Nanobody variants against a Streptomyces nuclear transport factor 2 family protein

Target, a nuclear transport factor 2 family protein from Streptomyces: MTRMQAGDLSGALEMVDEEAVWQEAETLPWSGQWRGPDGFARLEGAINVSAEMTVRDYAIVEAGEVVEMRLNLEFVSRKSGRRLPMEVVEHYTVREGKIHGANAFYKDTQAVNDLVKHG

Starting nanobody, numbered sequentially along the chain: EVQLVESGGGLVQPGGSLRLSCAASGFDFDDYLMSWVRQAPGKGLEWVATISGDGSNTDYVDSVQGRFTISRDNAKKSLYLQMNSLRAEDTAVYYCARLRYFLGLGPIQFDKRGQGTLVTVSS

In silico complex, binder last:
Amino acid sequence: MTRMQAGDLSGALEMVDEEAVWQEAETLPWSGQWRGPDGFARLEGAINVSAEMTVRDYAIVEAGEVVEMRLNLEFVSRKSGRRLPMEVVEHYTVREGKIHGANAFYKDTQAVNDLVKHG
Amino acid sequence: EVQLVESGGGLVQPGGSLRLSCAASGFDFDDYLMSWVRQAPGKGLEWVATISGDGSNTDYVDSVQGRFTISRDNAKKSLYLQMNSLRAEDTAVYYCARLRYFLGLGPIQFDKRGQGTLVTVSS
Repeated sequence: MTRMQAGDLSGALEMVDEEAVWQEAETLPWSGQWRGPDGFARLEGAINVSAEMTVRDYAIVEAGEVVEMRLNLEFVSRKSGRRLPMEVVEHYTVREGKIHGANAFYKDTQAVNDLVKHG
Repeated sequence: EVQLVESGGGLVQPGGSLRLSCAASGFDFDDYLMSWVRQAPGKGLEWVATISGDGSNTDYVDSVQGRFTISRDNAKKSLYLQMNSLRAEDTAVYYCARLRYFLGLGPIQFDKRGQGTLVTVSS
């Protein structure tokens, strides 16, 4: 198991390269590409409007310069308070101690959309 | 407001034991994975241990595996770290933290709020 890094929100953004691109899953309200530390922060904000996310469990796997995070998340709708467990995989490209890209994969984007749209 | 208050640190000889406590308030404690992290003088933060919301899963950094035990009491909203067979290298300020996931920020983040509790292991 890969060791976790310690940090706060401010420290986390310092690890994001200015040219880094976060690719979100298709069809979500926050789908698309988010660039650099400012883009990453705006992505977090965009999701937070609709739902709170908590981590129920996680695992980290390294494959060369790619770090894979396997997450069991729980989305809580801000509209309804309903809870939705969701498996998410994130692939990070890390070079020279900085994140240069990320790609997010959800087990069921339709369920997430239903949660944030209808509650 | 979210509060995390650490206690139980002190001066102890090598091979000794301490039990750290963390009192949590202002959030749904049962919903969060909780961690202990530590900061040795002049060093960055180091992850020590994590426990799942229901307490069923634990994980430890290799250097403390077998010596430290993380536990929680959700009724009392409290997190604990039993530290046995302490070594000089364990000297640090210990913090409890919520594990927070900030989508778009990469690694899972430690949300520490307290002043920590100092553990000094010295002969």

Every structure and binding outcome here is a computational prediction, not a measurement.

1. Pro107→Leu alters CDR3 of the starting binder, the initial reference, which has no reliable pose from which to read contacts. The edit is annotated as affinity-neutral in the prediction. The variant's placement is also uncertain, and the reference stays.

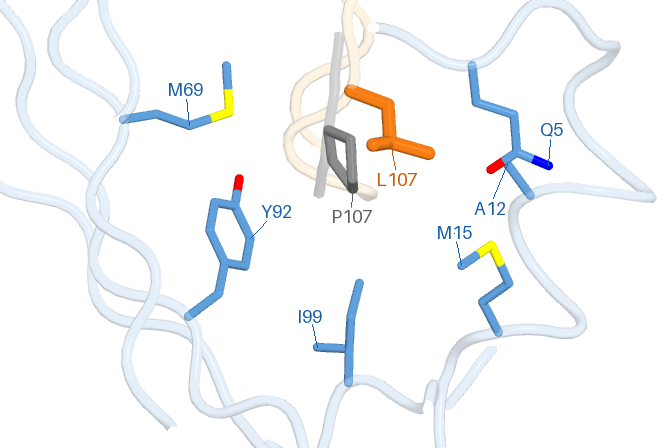
Pro107→Leu, with the old side chain gray, the new one orange, and target residues including Met69 and Tyr92 blue. Each close-up shows one of several predicted models, with close polar atoms joined by dashes; a bond that most other predictions lack is treated as absent in the text.

2. Leu103→Ile/Phe110→Ile changes two hydrophobic CDR3 residues whose partners are unknown. Predicted binding resembles that of the reference. The binder still does not settle on the target, and neither edit is kept.

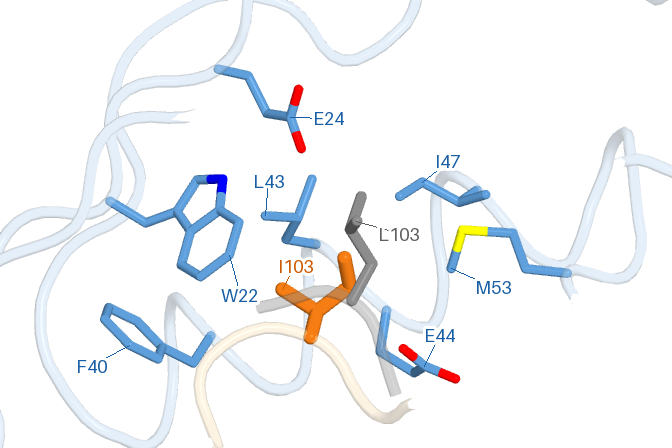
Leu103→Ile near target Trp22, Ile47 and Met53.

3. Leu33→Pro replaces a CDR1 residue, again without assignable contacts. The model suggests that affinity is lower than before, so leucine stays. No dependable pose explains this, though proline may restrict the backbone unfavorably.

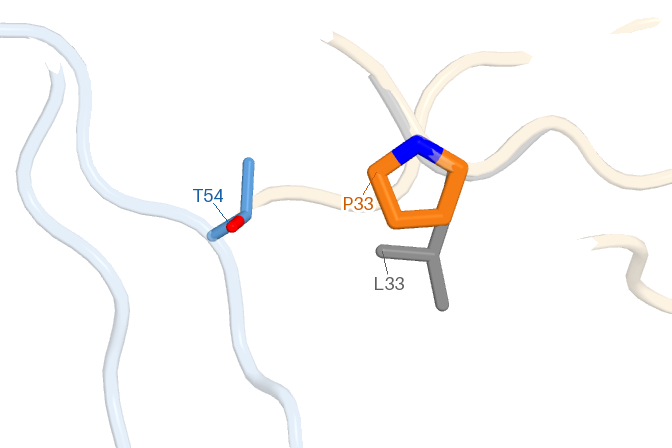
Leu33→Pro, overlaid near target Thr54.

4. Leu103→Met/Leu105→Arg replaces two CDR3 leucines with no established partners. The pair is predicted to enhance affinity and becomes the reference. A pose emerges in which Met103 rests against target Trp22, Ile47 and Met53, while Arg105 grazes target Leu13 and Glu14. Flexible methionine plausibly suits that hydrophobic patch, but this comparison cannot divide the credit.

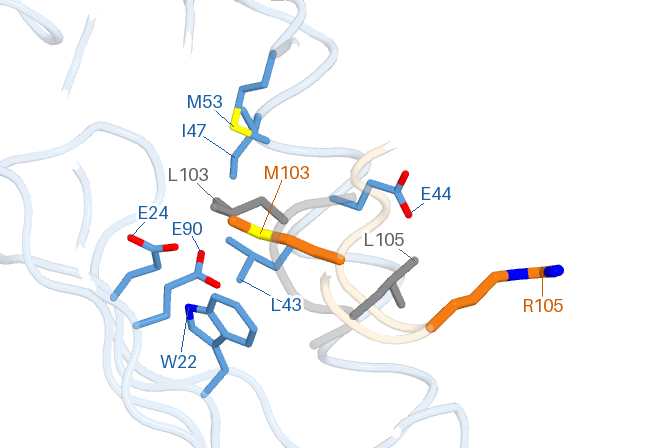
Leu103→Met/Leu105→Arg with target Trp22, Glu44, Ile47 and Met53.

5. Gly106→Ala/Pro107→Met edits CDR3 where glycine brushes target Leu13 and Ile99 and proline lies against target Met69 and Tyr92. Computed binding trails that of the reference, and both edits are dropped. The pose becomes uncertain, perhaps because the glycine-proline pair helps shape the loop.

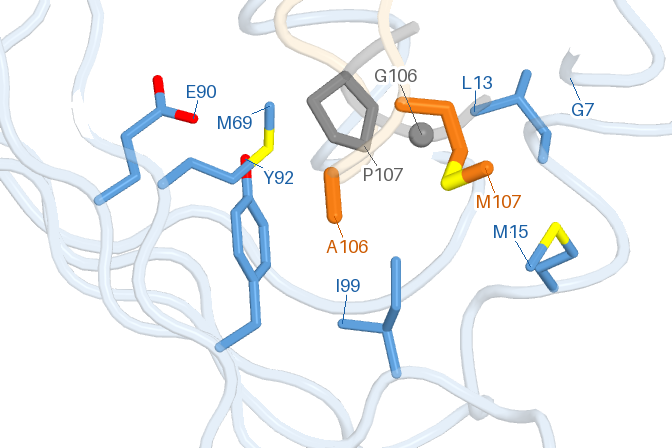
Gly106→Ala/Pro107→Met with target Leu13, Met69, Tyr92 and Ile99.

6. Ile108→Phe enlarges a CDR3 residue touching target Tyr58 and Met69. The model leaves affinity about where it was, and the reference stands. Phenylalanine keeps those partners and adds target Ala6, Leu9 and Ile60, but framework Trp47 loses target Ala6, which may offset the gain.

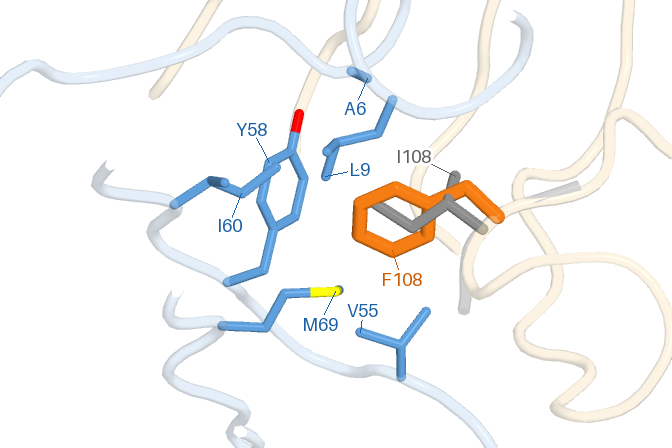
Ile108→Phe among target Ala6, Leu9, Tyr58, Ile60 and Met69.

7. Thr50→Ile changes a CDR2 residue in faint contact with target Tyr58. The prediction marks it as affinity-reducing, and it is not kept. The binder can no longer be placed reliably; extra bulk or the missing hydroxyl could be responsible.

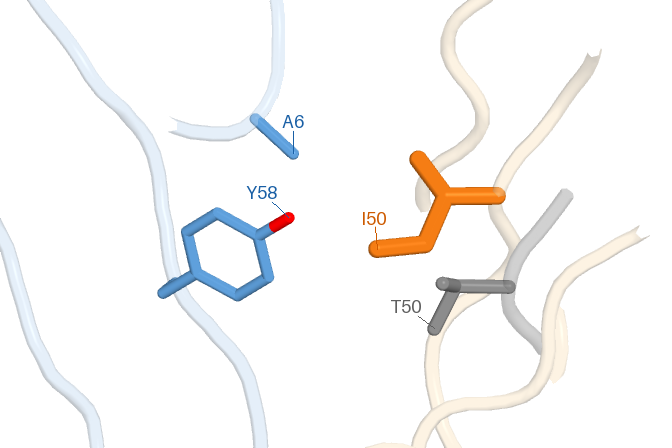
Thr50→Ile near target Ala6 and Tyr58.

8. Ser52→Trp replaces a CDR2 serine with no consistent target contact. Predicted binding surpasses that of the reference, and the edit is carried forward. Tryptophan hydrogen-bonds to target Asp57 and leans on target Tyr58, apparently spanning a gap that serine cannot. Elsewhere, binder Asp59 and Arg100 gain salt bridges to target Arg3 and Glu52 respectively, and binder Tyr101 gains a backbone hydrogen bond with target Met53.

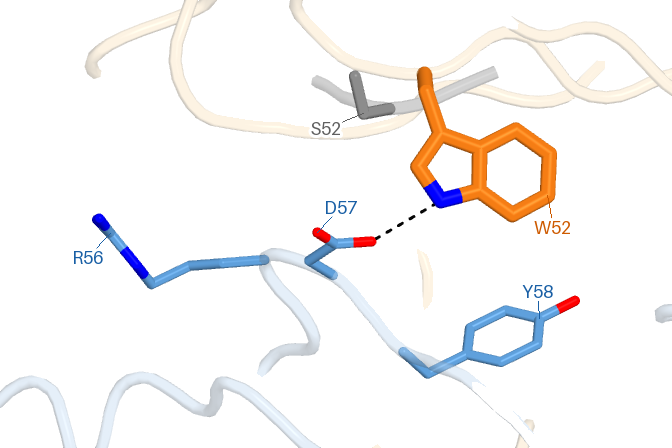
Ser52→Trp beside target Arg56, Asp57 and Tyr58.

9. Leu33→Trp enlarges the CDR1 residue that now shares a backbone hydrogen bond with target Arg56 and contacts target Asp57 and Tyr58. The model suggests far lower affinity, so the edit is dropped. No reliable pose remains, probably because the indole is too large where the two backbones meet.

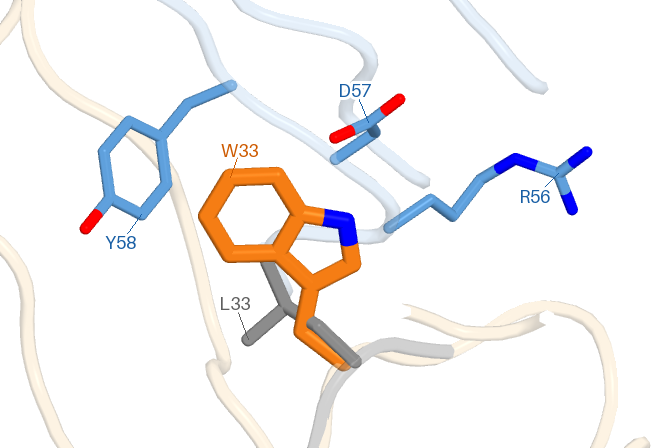
Leu33→Trp, overlaid beside target Arg56, Asp57 and Tyr58.

10. Ile108→Phe recurs in CDR3, with isoleucine now touching target Leu9, Tyr58 and Met69. It is predicted to be strongly affinity-enhancing, and this variant becomes the reference. The ring sits among target Val55, Tyr58, Met69 and Leu71. Binder Tyr32 gains contact with target Glu74, although binder Trp47, Asp59 and Tyr60 lose their respective links to target Ala6, Arg3 and Gln5. Only binder Trp52 distinguishes this design from variant 6, so it may position the binder where phenylalanine fills the hydrophobic site better.

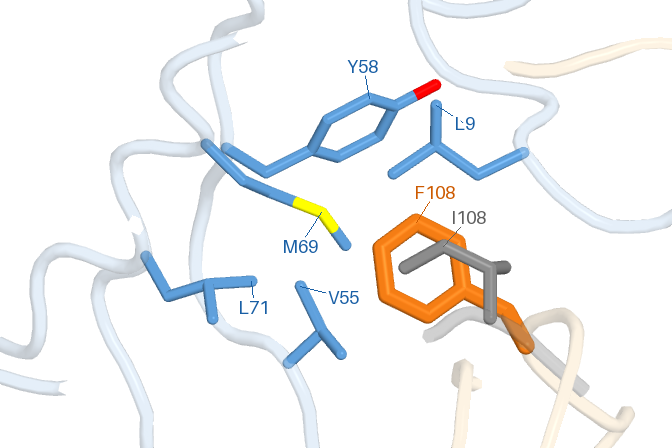
Ile108→Phe among target Leu9, Val55, Tyr58, Met69 and Leu71.

11. Arg105→Leu restores the starting CDR3 residue where arginine lies against target Ala41 and Glu44. Modelled binding falls behind that of the reference, so arginine stays. The pose shifts: leucine meets target Val67, Tyr92 and Ile99, and binder Met103 trades target Ile47 and Met53 for Phe40. Arginine thus appears to help in its own right, perhaps by suiting an acidic neighbor, whereas leucine draws the loop toward another patch.

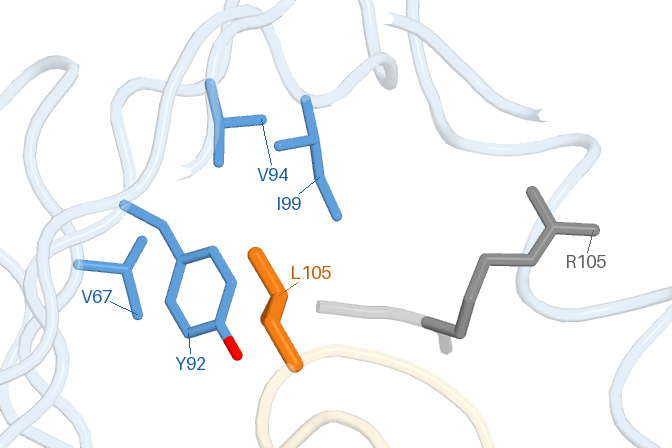
Arg105→Leu, overlaid near target Val67, Tyr92 and Ile99.

12. Arg100→His/Pro107→Thr changes two CDR3 residues. Arginine forms a salt bridge with target Glu52, near the like-charged target Arg78, while proline skims target Asp8 and Ser10. The model puts affinity far lower than before, and neither edit is kept. The pose becomes unreliable, which could reflect the lost charge pair, a looser loop or both.

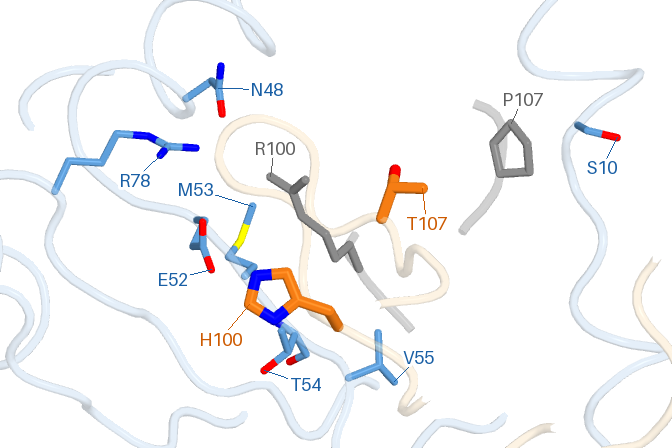
Arg100→His/Pro107→Thr, overlaid with target Ser10, Glu52 and Arg78.

13. Arg98→Pro alters the base of CDR3, where arginine only lightly touches target Thr54 and Glu74. Its computed annotation is strongly affinity-reducing, and the reference stays. The binder adopts a different pose, with proline just reaching target Met15. Such light contacts hardly explain the loss, so a distorted backbone leading into the loop seems likelier.

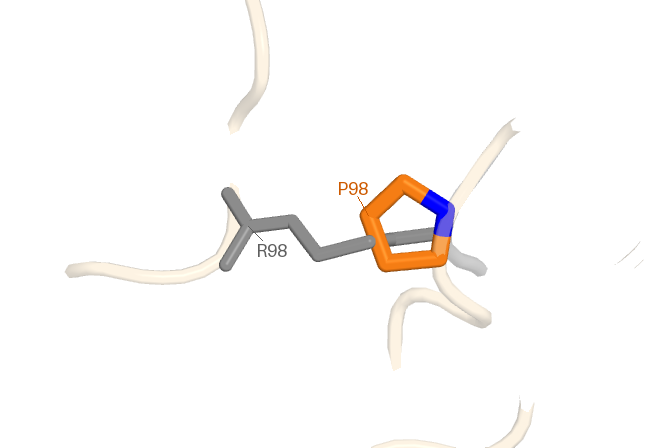
Arg98→Pro in overlay, with no target residue near enough to draw.

14. Arg100→Leu replaces the CDR3 partner of target Glu52, this time as a single edit. Predicted binding trails that of the reference, which is retained. Leucine finds no lasting contact, the pose shifts, and binder Tyr32 loses its hydrogen bond to target Thr54. Together with variant 12, this suggests that the salt bridge outweighs any repulsion from target Arg78.

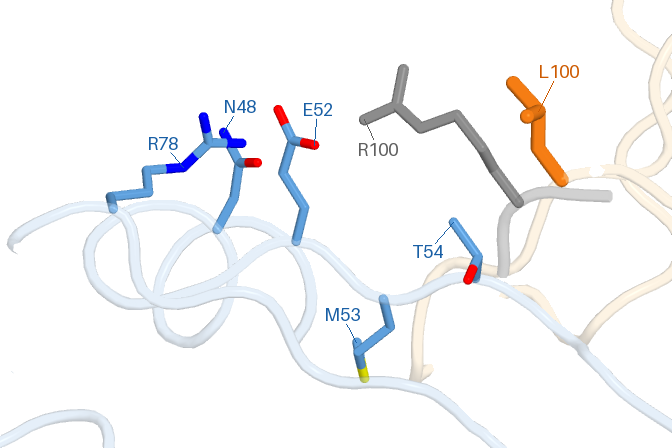
Arg100→Leu near target Glu52, Thr54 and Arg78.

15. Leu99→Thr changes a CDR3 residue that both packs against target Val55 and shares a backbone hydrogen bond with it. The model suggests much lower affinity, and leucine stays. In the shifted pose, threonine only grazes that valine, and binder Tyr32 loses interactions with target Thr54, Val55 and Arg56. A shorter, polar side chain probably cannot support the same backbone pairing.

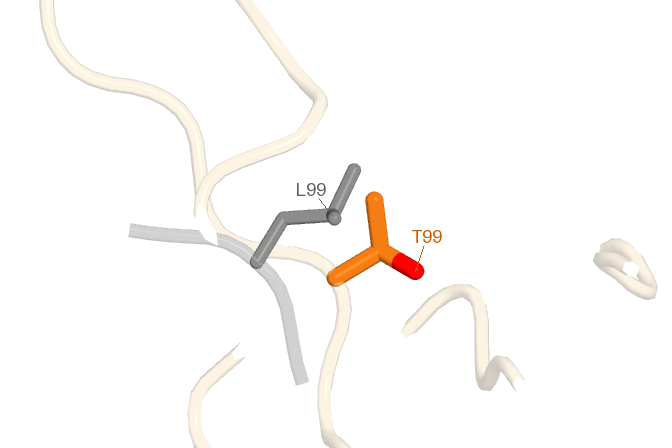
Leu99→Thr in overlay, with no target residue within drawing range.

16. Leu99→Phe/Pro107→Asn alters the same CDR3 contact with target Val55, along with the proline beside target Asp8 and Ser10. The pair is predicted to reduce affinity greatly and is dropped. In a different pose, phenylalanine meets target Met15, Val94 and Ile99, while asparagine has no stable partner. The ring may fit leucine's place poorly, but the effects of the two edits cannot be separated.

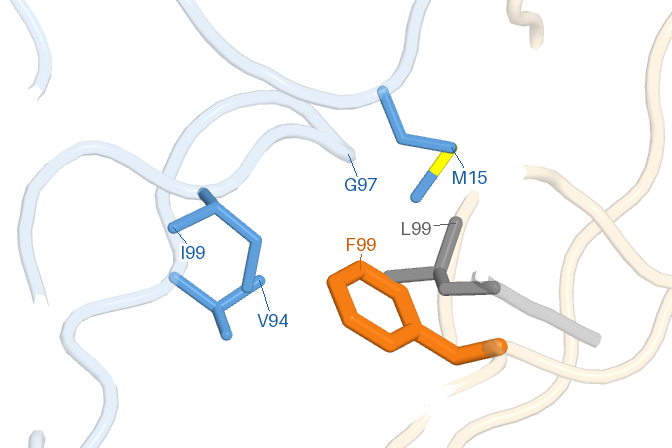
Leu99→Phe, overlaid near target Met15, Val94 and Ile99.

17. Leu33→Arg introduces charge where the CDR1 leucine pairs with the backbone of target Arg56 and lies along target Arg56, Asp57 and Tyr58. Computed binding falls far short of that of the reference, so the edit is not kept. Arginine preserves the backbone bond and adds a salt bridge to target Asp57 and a hydrogen bond to the backbone of target Tyr58. However, the pose shifts and binder Trp52 loses its hydrogen bond and packing to those same residues, suggesting that the longer side chain displaces a more valuable neighbor.

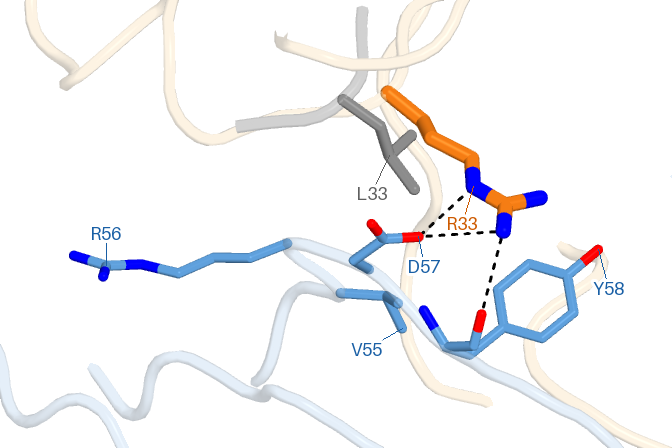
Leu33→Arg beside target Arg56, Asp57 and Tyr58.

18. Asp59→Tyr replaces a CDR2 residue that touches and hydrogen-bonds to target Thr2. The model leaves affinity far lower than before, and the reference stands. The variant has no trustworthy pose; a bulky, neutral ring may suit the target's N-terminal segment less than a small carboxylate does.

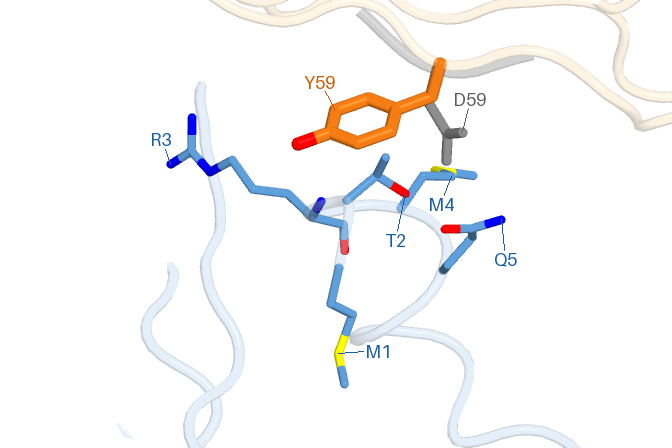
Asp59→Tyr, overlaid beside target Thr2, Arg3 and Met4.

The best design overall is variant 10, carrying Ser52→Trp/Leu103→Met/Leu105→Arg/Ile108→Phe. Its interface is confidently modelled, and its predicted binding far exceeds that of the start.

Final sequence: EVQLVESGGGLVQPGGSLRLSCAASGFDFDDYLMSWVRQAPGKGLEWVATIWGDGSNTDYVDSVQGRFTISRDNAKKSLYLQMNSLRAEDTAVYYCARLRYFMGRGPFQFDKRGQGTLVTVSS

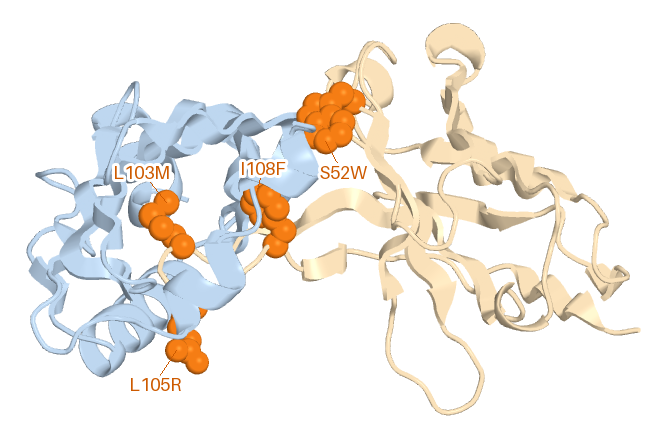
The whole final complex, with the target pale blue, the binder pale orange and side chains that differ from the start as orange spheres.

The predictions favor a binder that pairs its backbone with the target strand running from Glu52 to Tyr58. Binder Leu33, Leu99 and Tyr101 bond in this way to target Arg56, Val55 and Met53 respectively, and leucine fares best among the residues tried at 33 and 99.

Around that strand, they favor large hydrophobic side chains: binder Trp52 against target Tyr58, together with binder Phe108 against target Val55, Tyr58, Met69 and Leu71. Binder Met103 covers the patch at target Trp22 and Ile47, though its contribution is never isolated. Binder Tyr32 and Tyr101, both unedited, combine packing with hydrogen bonds, the former to target Thr54 and Glu74 and the latter to target Glu90 and Tyr92. The preferred charged residues are binder Arg100 facing target Glu52, binder Arg105 beside target Glu44, and binder Asp59 at target Thr2.

In the binder, the predictions disfavor proline at 33 or 98, larger residues at 33, threonine at 99, isoleucine at 50, and the tested replacements of the charged residues at 59, 100 and 105. Added contacts do not assure better predicted binding when they displace existing ones, and an edit that looks neutral can merit another test once the rest of the interface has changed.